# Substitutions at the interface of a minibinder for a Lacal_2735 family protein

## The starting design

The starting design was a 91-residue helical minibinder, modelled with its first and third helices against a Lacal_2735 family protein from a Flavobacteriales bacterium. Nothing was measured in the laboratory, and every structure and outcome is a computational prediction.

Target sequence (possibly one domain of the protein): MPAAAKPTRILSSGFVKMKLKAITNKAEKKRACEAYLKQMEEQREIQKKSRSSIEDTDDIIRFLRAEIKHLTS

Starting binder sequence: HPLERMRRRMALRREILENIQEWKEFVDEMEARYGPMAARLKQIHREMKAELLRMAGSIDDYTERDIIKVLNRHFGRALDAVEEIMRRAAQ

In silico complex, binder last:
């Protein structure tokens, strides 16, 4: 068994929200949300494979999807 | 399985260090942009860093959930500090 791919960096929902709070430009915030969404989806898959909790990750994914929808409308 | 435990601890320590550094970079950016208004955010980061490093240096096992608990414990304080910075900057 090859050394399993190392876990993606753990991002807490608090850190992501903090970073987004500091962005005022609507288009910039949407792009940041989209980038974080991709990163959090990758984190979720790694956490599933390592049997780690995904509850925080799922919460921030829901938050990011709602935020992107808001920023698109 | 001692080798598996050691590998797991090394991976978790790496995650801690990466999180500390990413938060530091954000705090440094906020300090560069907003000066002294970022002082409270900077202190919160130092406290969180100290707690995470104590956990990583302990002989006791810890998990990703333990890391997230420490981060979230400081979350409300940090978010409040950023909100205050952004509110003052908008004046």
């Amino acid at each position: 068994m090859p050394a399993a791919a190392k876990p993606t960096r753990i991002l807490s929902s608090g850190f992501v929200k903090m970073k987004l709070k500091a962005i005022t430009n609507k288009a910039e915030k949407k792009r940041a949300c989209e980038a974080y969404l991709k990163q959090m989806e990758e984190q979720r898959e790694i956490q599933k494979k390592s049997r780690s909790s995904i509850e925080d990750t799922d919460d921030i994914i829901r938050f990011l999807r709602a935020e992107i929808k808001h920023l698109t409308s | 399985h001692p080798l598996e435990r050691m590998r797991r601890r090394m991976a978790l320590r790496r995650e801690i260090l990466e999180n500390i550094q990413e938060w530091k970079e954000f705090v440094d950016e906020m300090e560069a942009r907003y000066g002294p208004m970022a002082a409270r955010l900077k202190q919160i980061h130092r406290e969180m860093k100290a707690e995470l490093l104590r956990m990583a240096g302990s002989i006791d096992d810890y998990t990703e959930r333990d890391i997230i608990k420490v981060l979230n414990r400081h979350f409300g304080r940090a978010l409040d500090a950023v909100e205050e910075i952004m509110r003052r900057a908008a004046q």

On binder helix 1, E15, N19 and E22 met the target loop at R9 and I10, while W23, F26 and M30 lay along the target helix from F15 to A22. Binder helix 3 covered the same helix with F75, L79, V82 and M86, and its N72 hydrogen-bonded to target D56. Each trial was compared with the parent, the best design up to that point.

## Along the target helix and the R9 loop

In trial 1, M86Y made the modelled interface deteriorate sharply. Binder M86, late in helix 3, had rested against target A22, whereas the tyrosine variant could not be placed reliably on the target. A bulky, rigid ring may have fitted poorly there, although no contacts were available to support this.

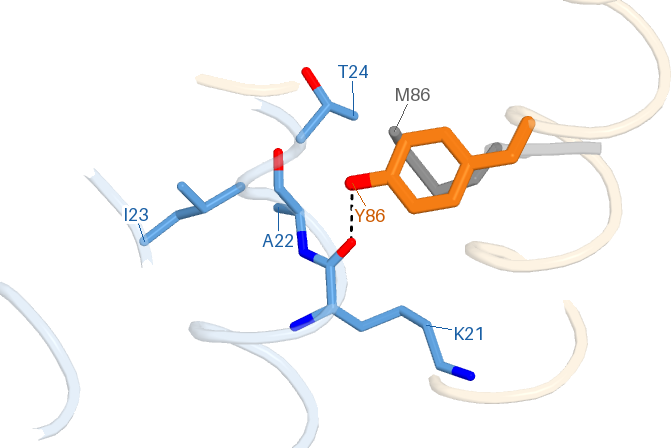
M86Y near target K21, A22, I23 and T24, with the old side chain in gray, the new one in orange and target residues in blue. The close-ups each come from a single predicted structure, whose polar contacts are dashed; the description keeps to bonds found in a majority of the models.

Trial 2, E15F+E22D on helix 1, outperformed the parent in silico and replaced it. The new binder F15 gave up the glutamate's hydrogen bonds to the backbone of target R9 and I10 but still lay against I10, a suitable nonpolar partner. Binder D22 kept the salt bridge to target R9 and the contact with target F15. Helix 3 contacts also shifted, with gains that included a salt bridge from binder R65 to target E55 and a hydrogen bond from binder N72 to target S13. Neither substitution could be credited alone.

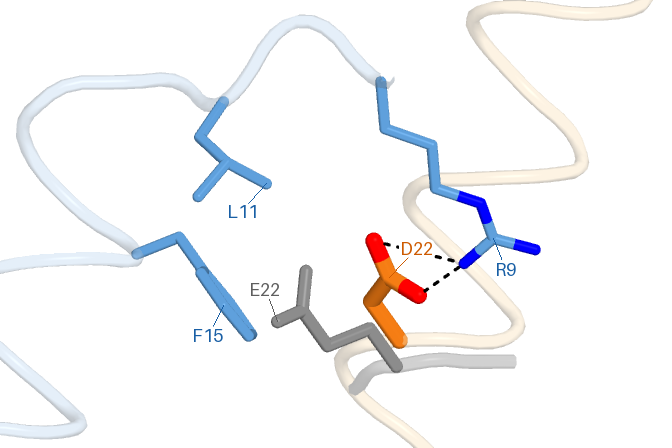
E22D beside target R9, L11 and F15.

F75Y, in trial 3, left the modelled interface essentially unchanged and was not kept. Both rings reached from helix 3 to target G14, F15 and M18, suggesting that the added hydroxyl was tolerated but contributed little.

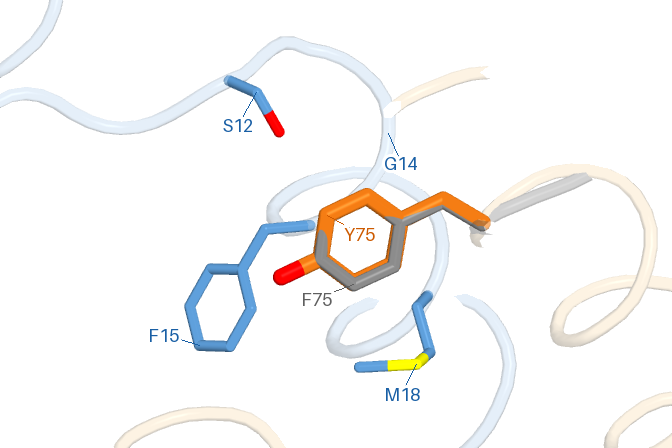
F75Y with target S12, G14, F15 and M18.

With E18Q+V82I, trial 4 underperformed in silico. Binder Q18 still touched target R9, and binder I82 added target M18 to the valine's contacts with K21 and A22, so the contacts did not explain the decline. Removing a negative charge near the arginine or crowding the target helix could have been responsible.

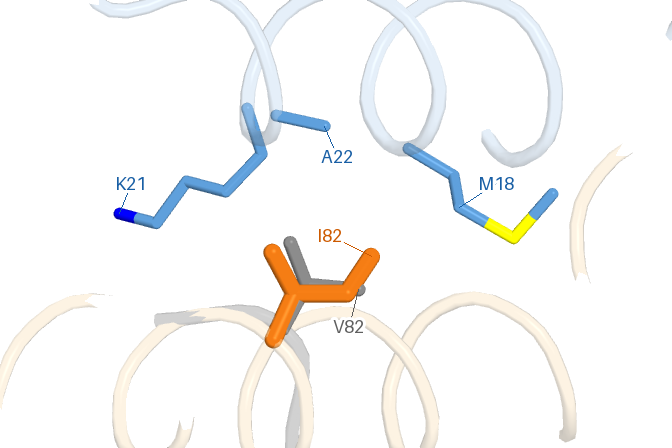
V82I facing target M18, K21 and A22.

Trial 5 combined D22P+M86N, and the modelled interface improved, so both were carried forward. Binder P22 stayed against target R9 and F15 but lost the salt bridge. Binder N86 exchanged the methionine's contact with target A22 for a hydrogen bond to the backbone of target K21, a role well suited to a small amide. Further hydrogen bonds to the target backbone appeared, from binder N19 to I10 and S12 and from binder E64 to S53. These gains may have outweighed the lost charge pair, but the trial did not separate the substitutions.

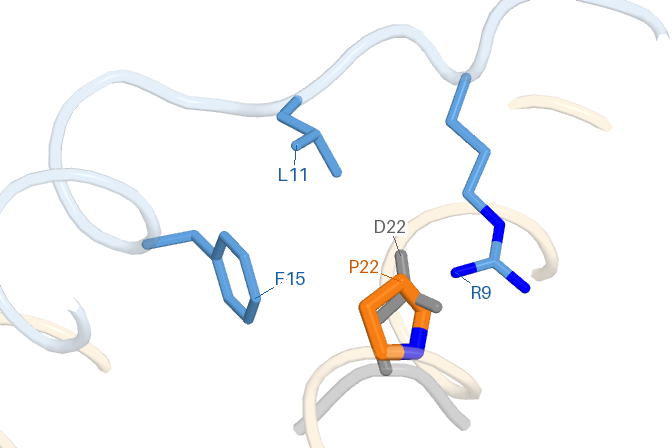
D22P beside target R9, L11 and F15.

W23L outperformed the parent in silico in trial 6 and was retained. Tryptophan and leucine both contacted target M18 from helix 1, so no change of partner explained the gain. The smaller hydrophobic side chain may simply have fitted more easily beside the methionine.

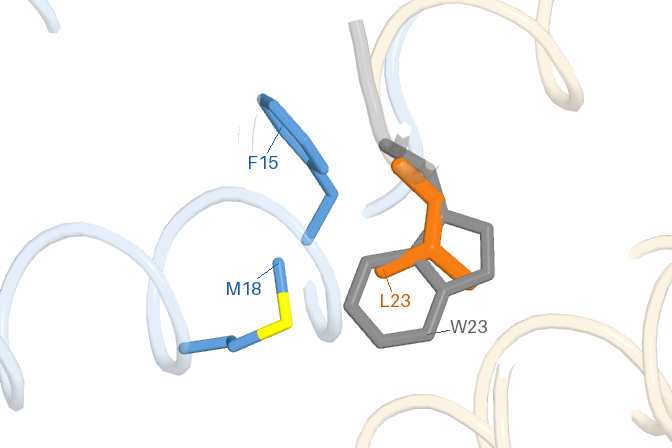
W23L next to target F15 and M18.

## The middle of helix 3 and the interface edges

In trial 7, L71K caused a large deterioration of the modelled interface. Binder L71 had sat against target S12, which the lysine only grazed, and the hydrogen bond from binder E64 to the backbone of target S53 disappeared. Replacing compact nonpolar packing with a charge that needs water or a partner was probably costly.

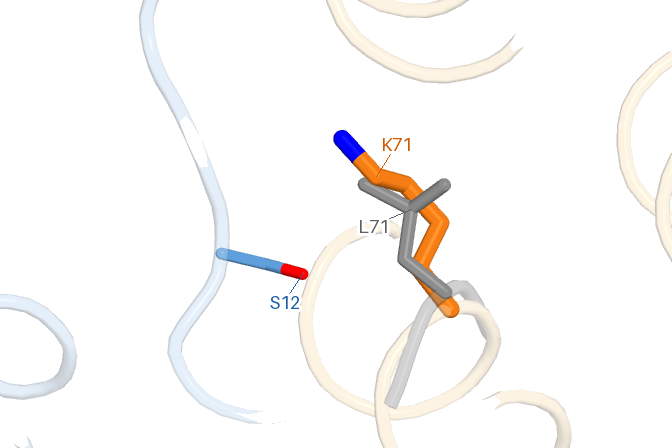
L71K near target S12.

Trial 8 repeated F75Y on the newer parent and performed on a par with it in silico. The ring again covered target G14, F15 and M18 with or without the hydroxyl, and phenylalanine stayed.

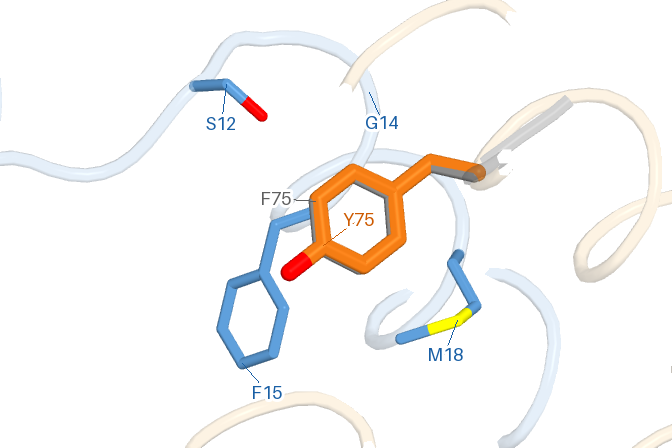
F75Y among target S12, G14, F15 and M18.

Q21M+E83D, in trial 9, made no appreciable difference to the modelled interface and was not adopted. Binder position 21, on helix 1, had only marginal contact with target R9 as either residue. On helix 3, the shorter D83 lost the salt bridge to target K21 and scarcely reached it. That bridge therefore seemed dispensable, unless the methionine had compensated for its loss.

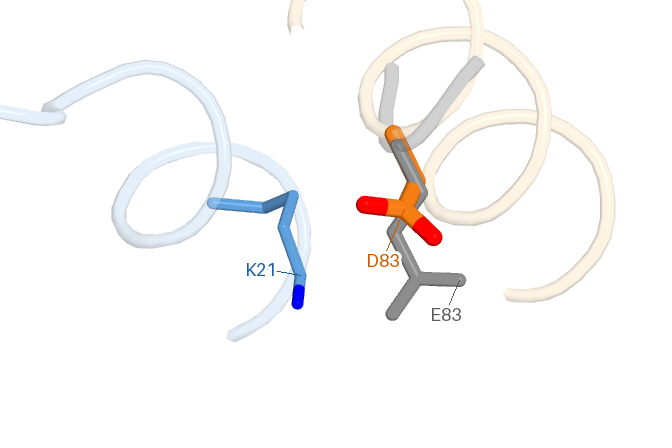
E83D opposite target K21.

In trial 10, A78T underperformed in silico by a wide margin. Both alanine and threonine touched target M18, but the neighboring binder L79 lost its own contact with that methionine. The site probably had too little room for a branched, partly polar side chain.

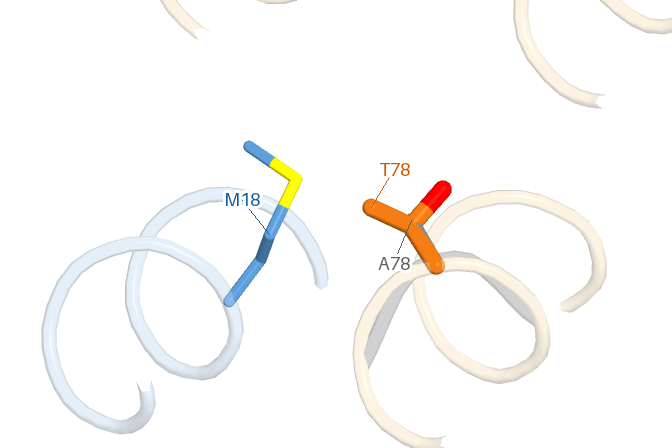
A78T beside target M18.

## Around target S12, S13 and D56

Trial 11 introduced N72H, and the modelled interface deteriorated greatly. From helix 3, binder N72 had hydrogen-bonded to target S12, S13 and D56 and to the backbone of G14, linking segments far apart in sequence. Histidine retained only the bonds to S13 and D56. Its ring can also donate and accept hydrogen bonds, but apparently could not reproduce the geometry of the compact amide.

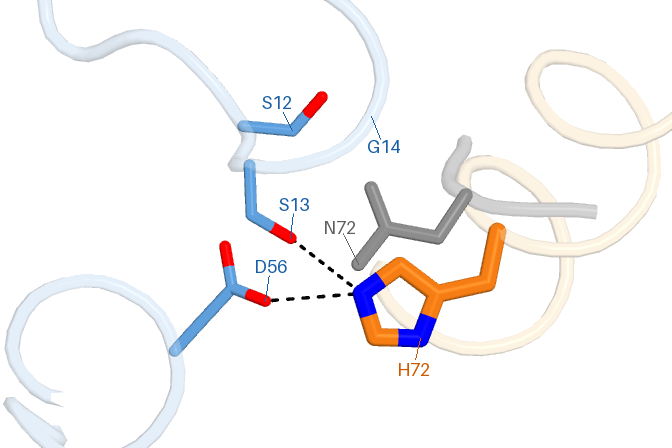
N72H with target S12, S13, G14 and D56.

N72D+V82K heavily underperformed the parent in silico in trial 12. No dependable arrangement of the complex emerged, so any explanation was tentative. Aspartate would remove the amide's donor group and put a negative charge near target D56, while lysine would put a positive charge where valine had lain against target K21 and A22. Either or both could have done the damage.

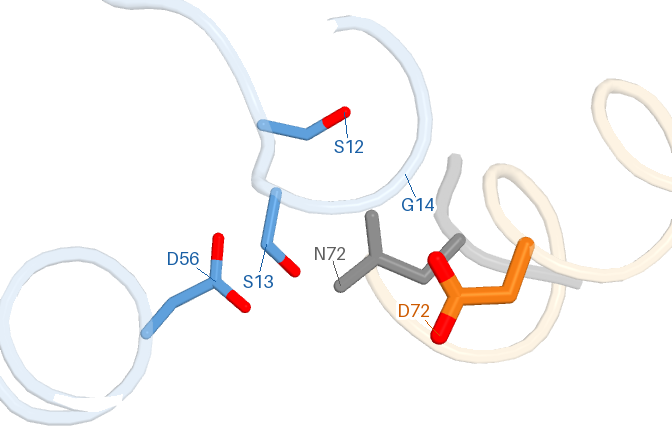
N72D with target S12, S13, G14 and D56.

With I68A in trial 13, the modelled interface deteriorated. Binder I68, a helical turn from N72, had leaned on target D56, whereas alanine made no consistent contact with the target. A methyl group was presumably too short to span the gap.

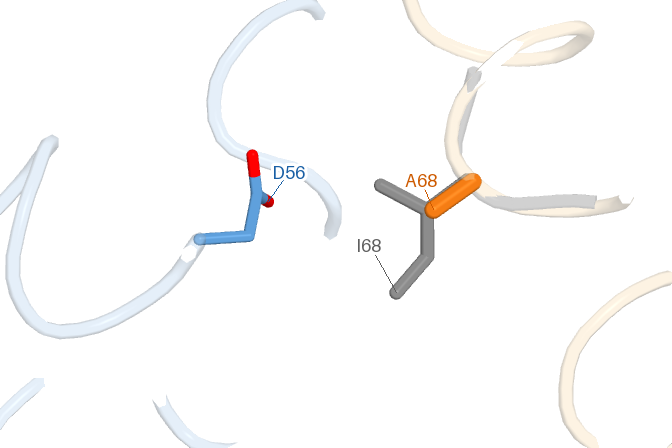
I68A near target D56.

I68M, in trial 14, roughly matched the parent in silico, and isoleucine remained. Methionine preserved the contact with target D56 and also reached S12, although binder E64 lost its hydrogen bond to the backbone of target S53. Together with the alanine result, this suggested that nonpolar bulk mattered more here than exact shape.

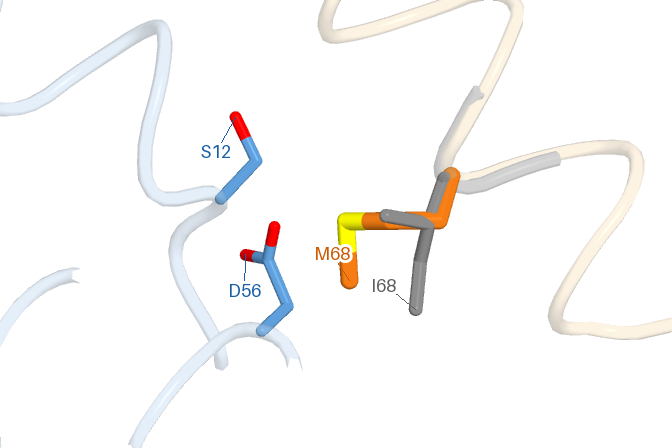
I68M near target S12 and D56.

In trial 15, N72F underperformed severely in silico. Phenylalanine only brushed target S13 and could make none of the asparagine's side-chain hydrogen bonds. A hydrogen bond gained between binder N19 and target S12 was apparently no substitute for that network.

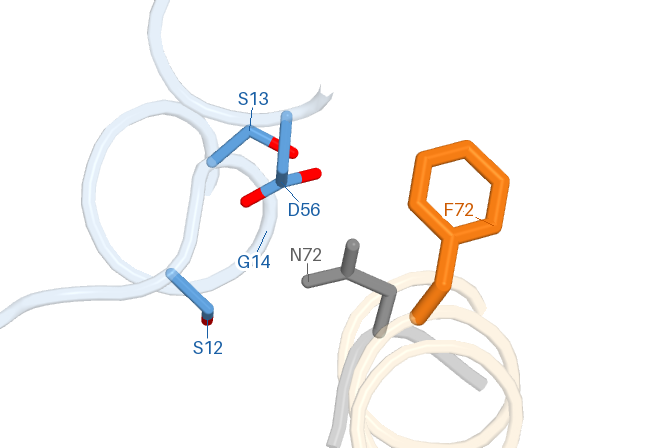
N72F with target S12, S13, G14 and D56.

## Helix 1 opposite target R9

P22D improved the modelled interface in trial 16 and was kept. The restored aspartate regained the salt bridge to target R9 and remained against target F15. The gain came despite the loss of binder E25's salt bridge to R9 and of the hydrogen bonds from binder N19 and E64 to the backbone of target I10 and S53, respectively. Charge pairing from position 22 may have helped, as may removing a proline from a helix. By inference, M86N was the likelier source of the gain in trial 5.

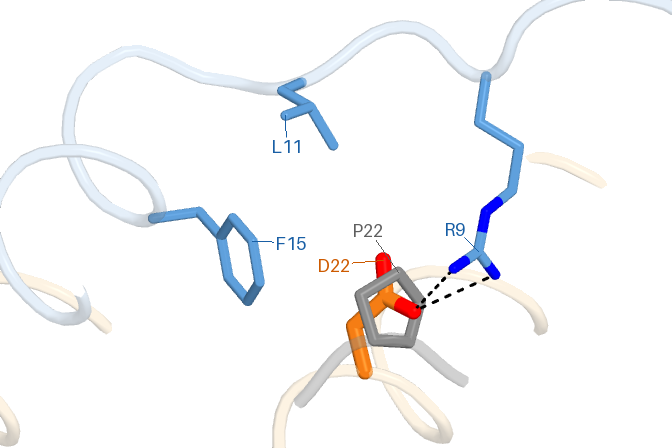
P22D beside target R9, L11 and F15.

## The whole interface

The best design in the series came from trial 16 and carried E15F+E22D+W23L+M86N relative to the start. It far outperformed the starting design in silico, and its interface was predicted with confidence.

Final binder sequence: HPLERMRRRMALRRFILENIQDLKEFVDEMEARYGPMAARLKQIHREMKAELLRMAGSIDDYTERDIIKVLNRHFGRALDAVEEINRRAAQ

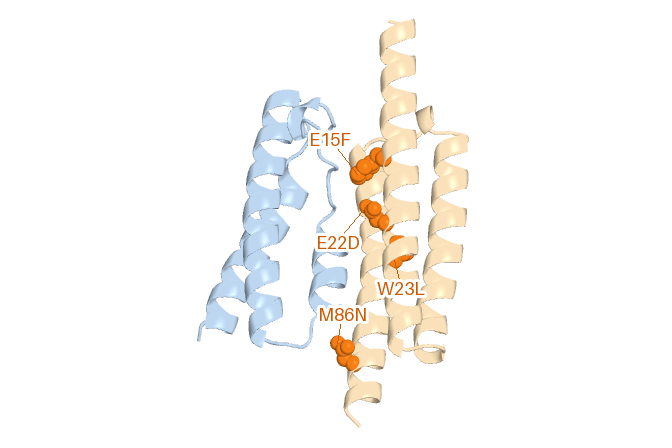
The final complex, with the target in pale blue, the binder in pale orange and side chains that differ from the start as orange spheres.

The predictions favored a binder that combined a precise polar anchor with close nonpolar packing. The anchor was binder N72, bonded to target S12, S13, G14 and D56, and every variant that replaced it fared far worse. Nearby, binder position 71 favored leucine over lysine, and position 68 needed the reach of isoleucine or methionine.

Around target M18, the preferred binder residues were leucine over tryptophan at 23, phenylalanine or tyrosine at 75 and a small alanine at 78. Binder F26, L79 and V82 completed this surface, although none was varied alone. At the edges, the best design placed binder F15 on target I10, an acidic D22 against target R9 and a small polar N86 at the backbone of target K21.

The predictions argued against threonine at binder position 78, tyrosine at 86 and proline in place of aspartate at 22, and against the pairs E18Q+V82I and N72D+V82K. Overall, they favored a snug hydrophobic fit along the target helix, a negative charge facing R9 and an undisturbed asparagine between the target's serines and D56.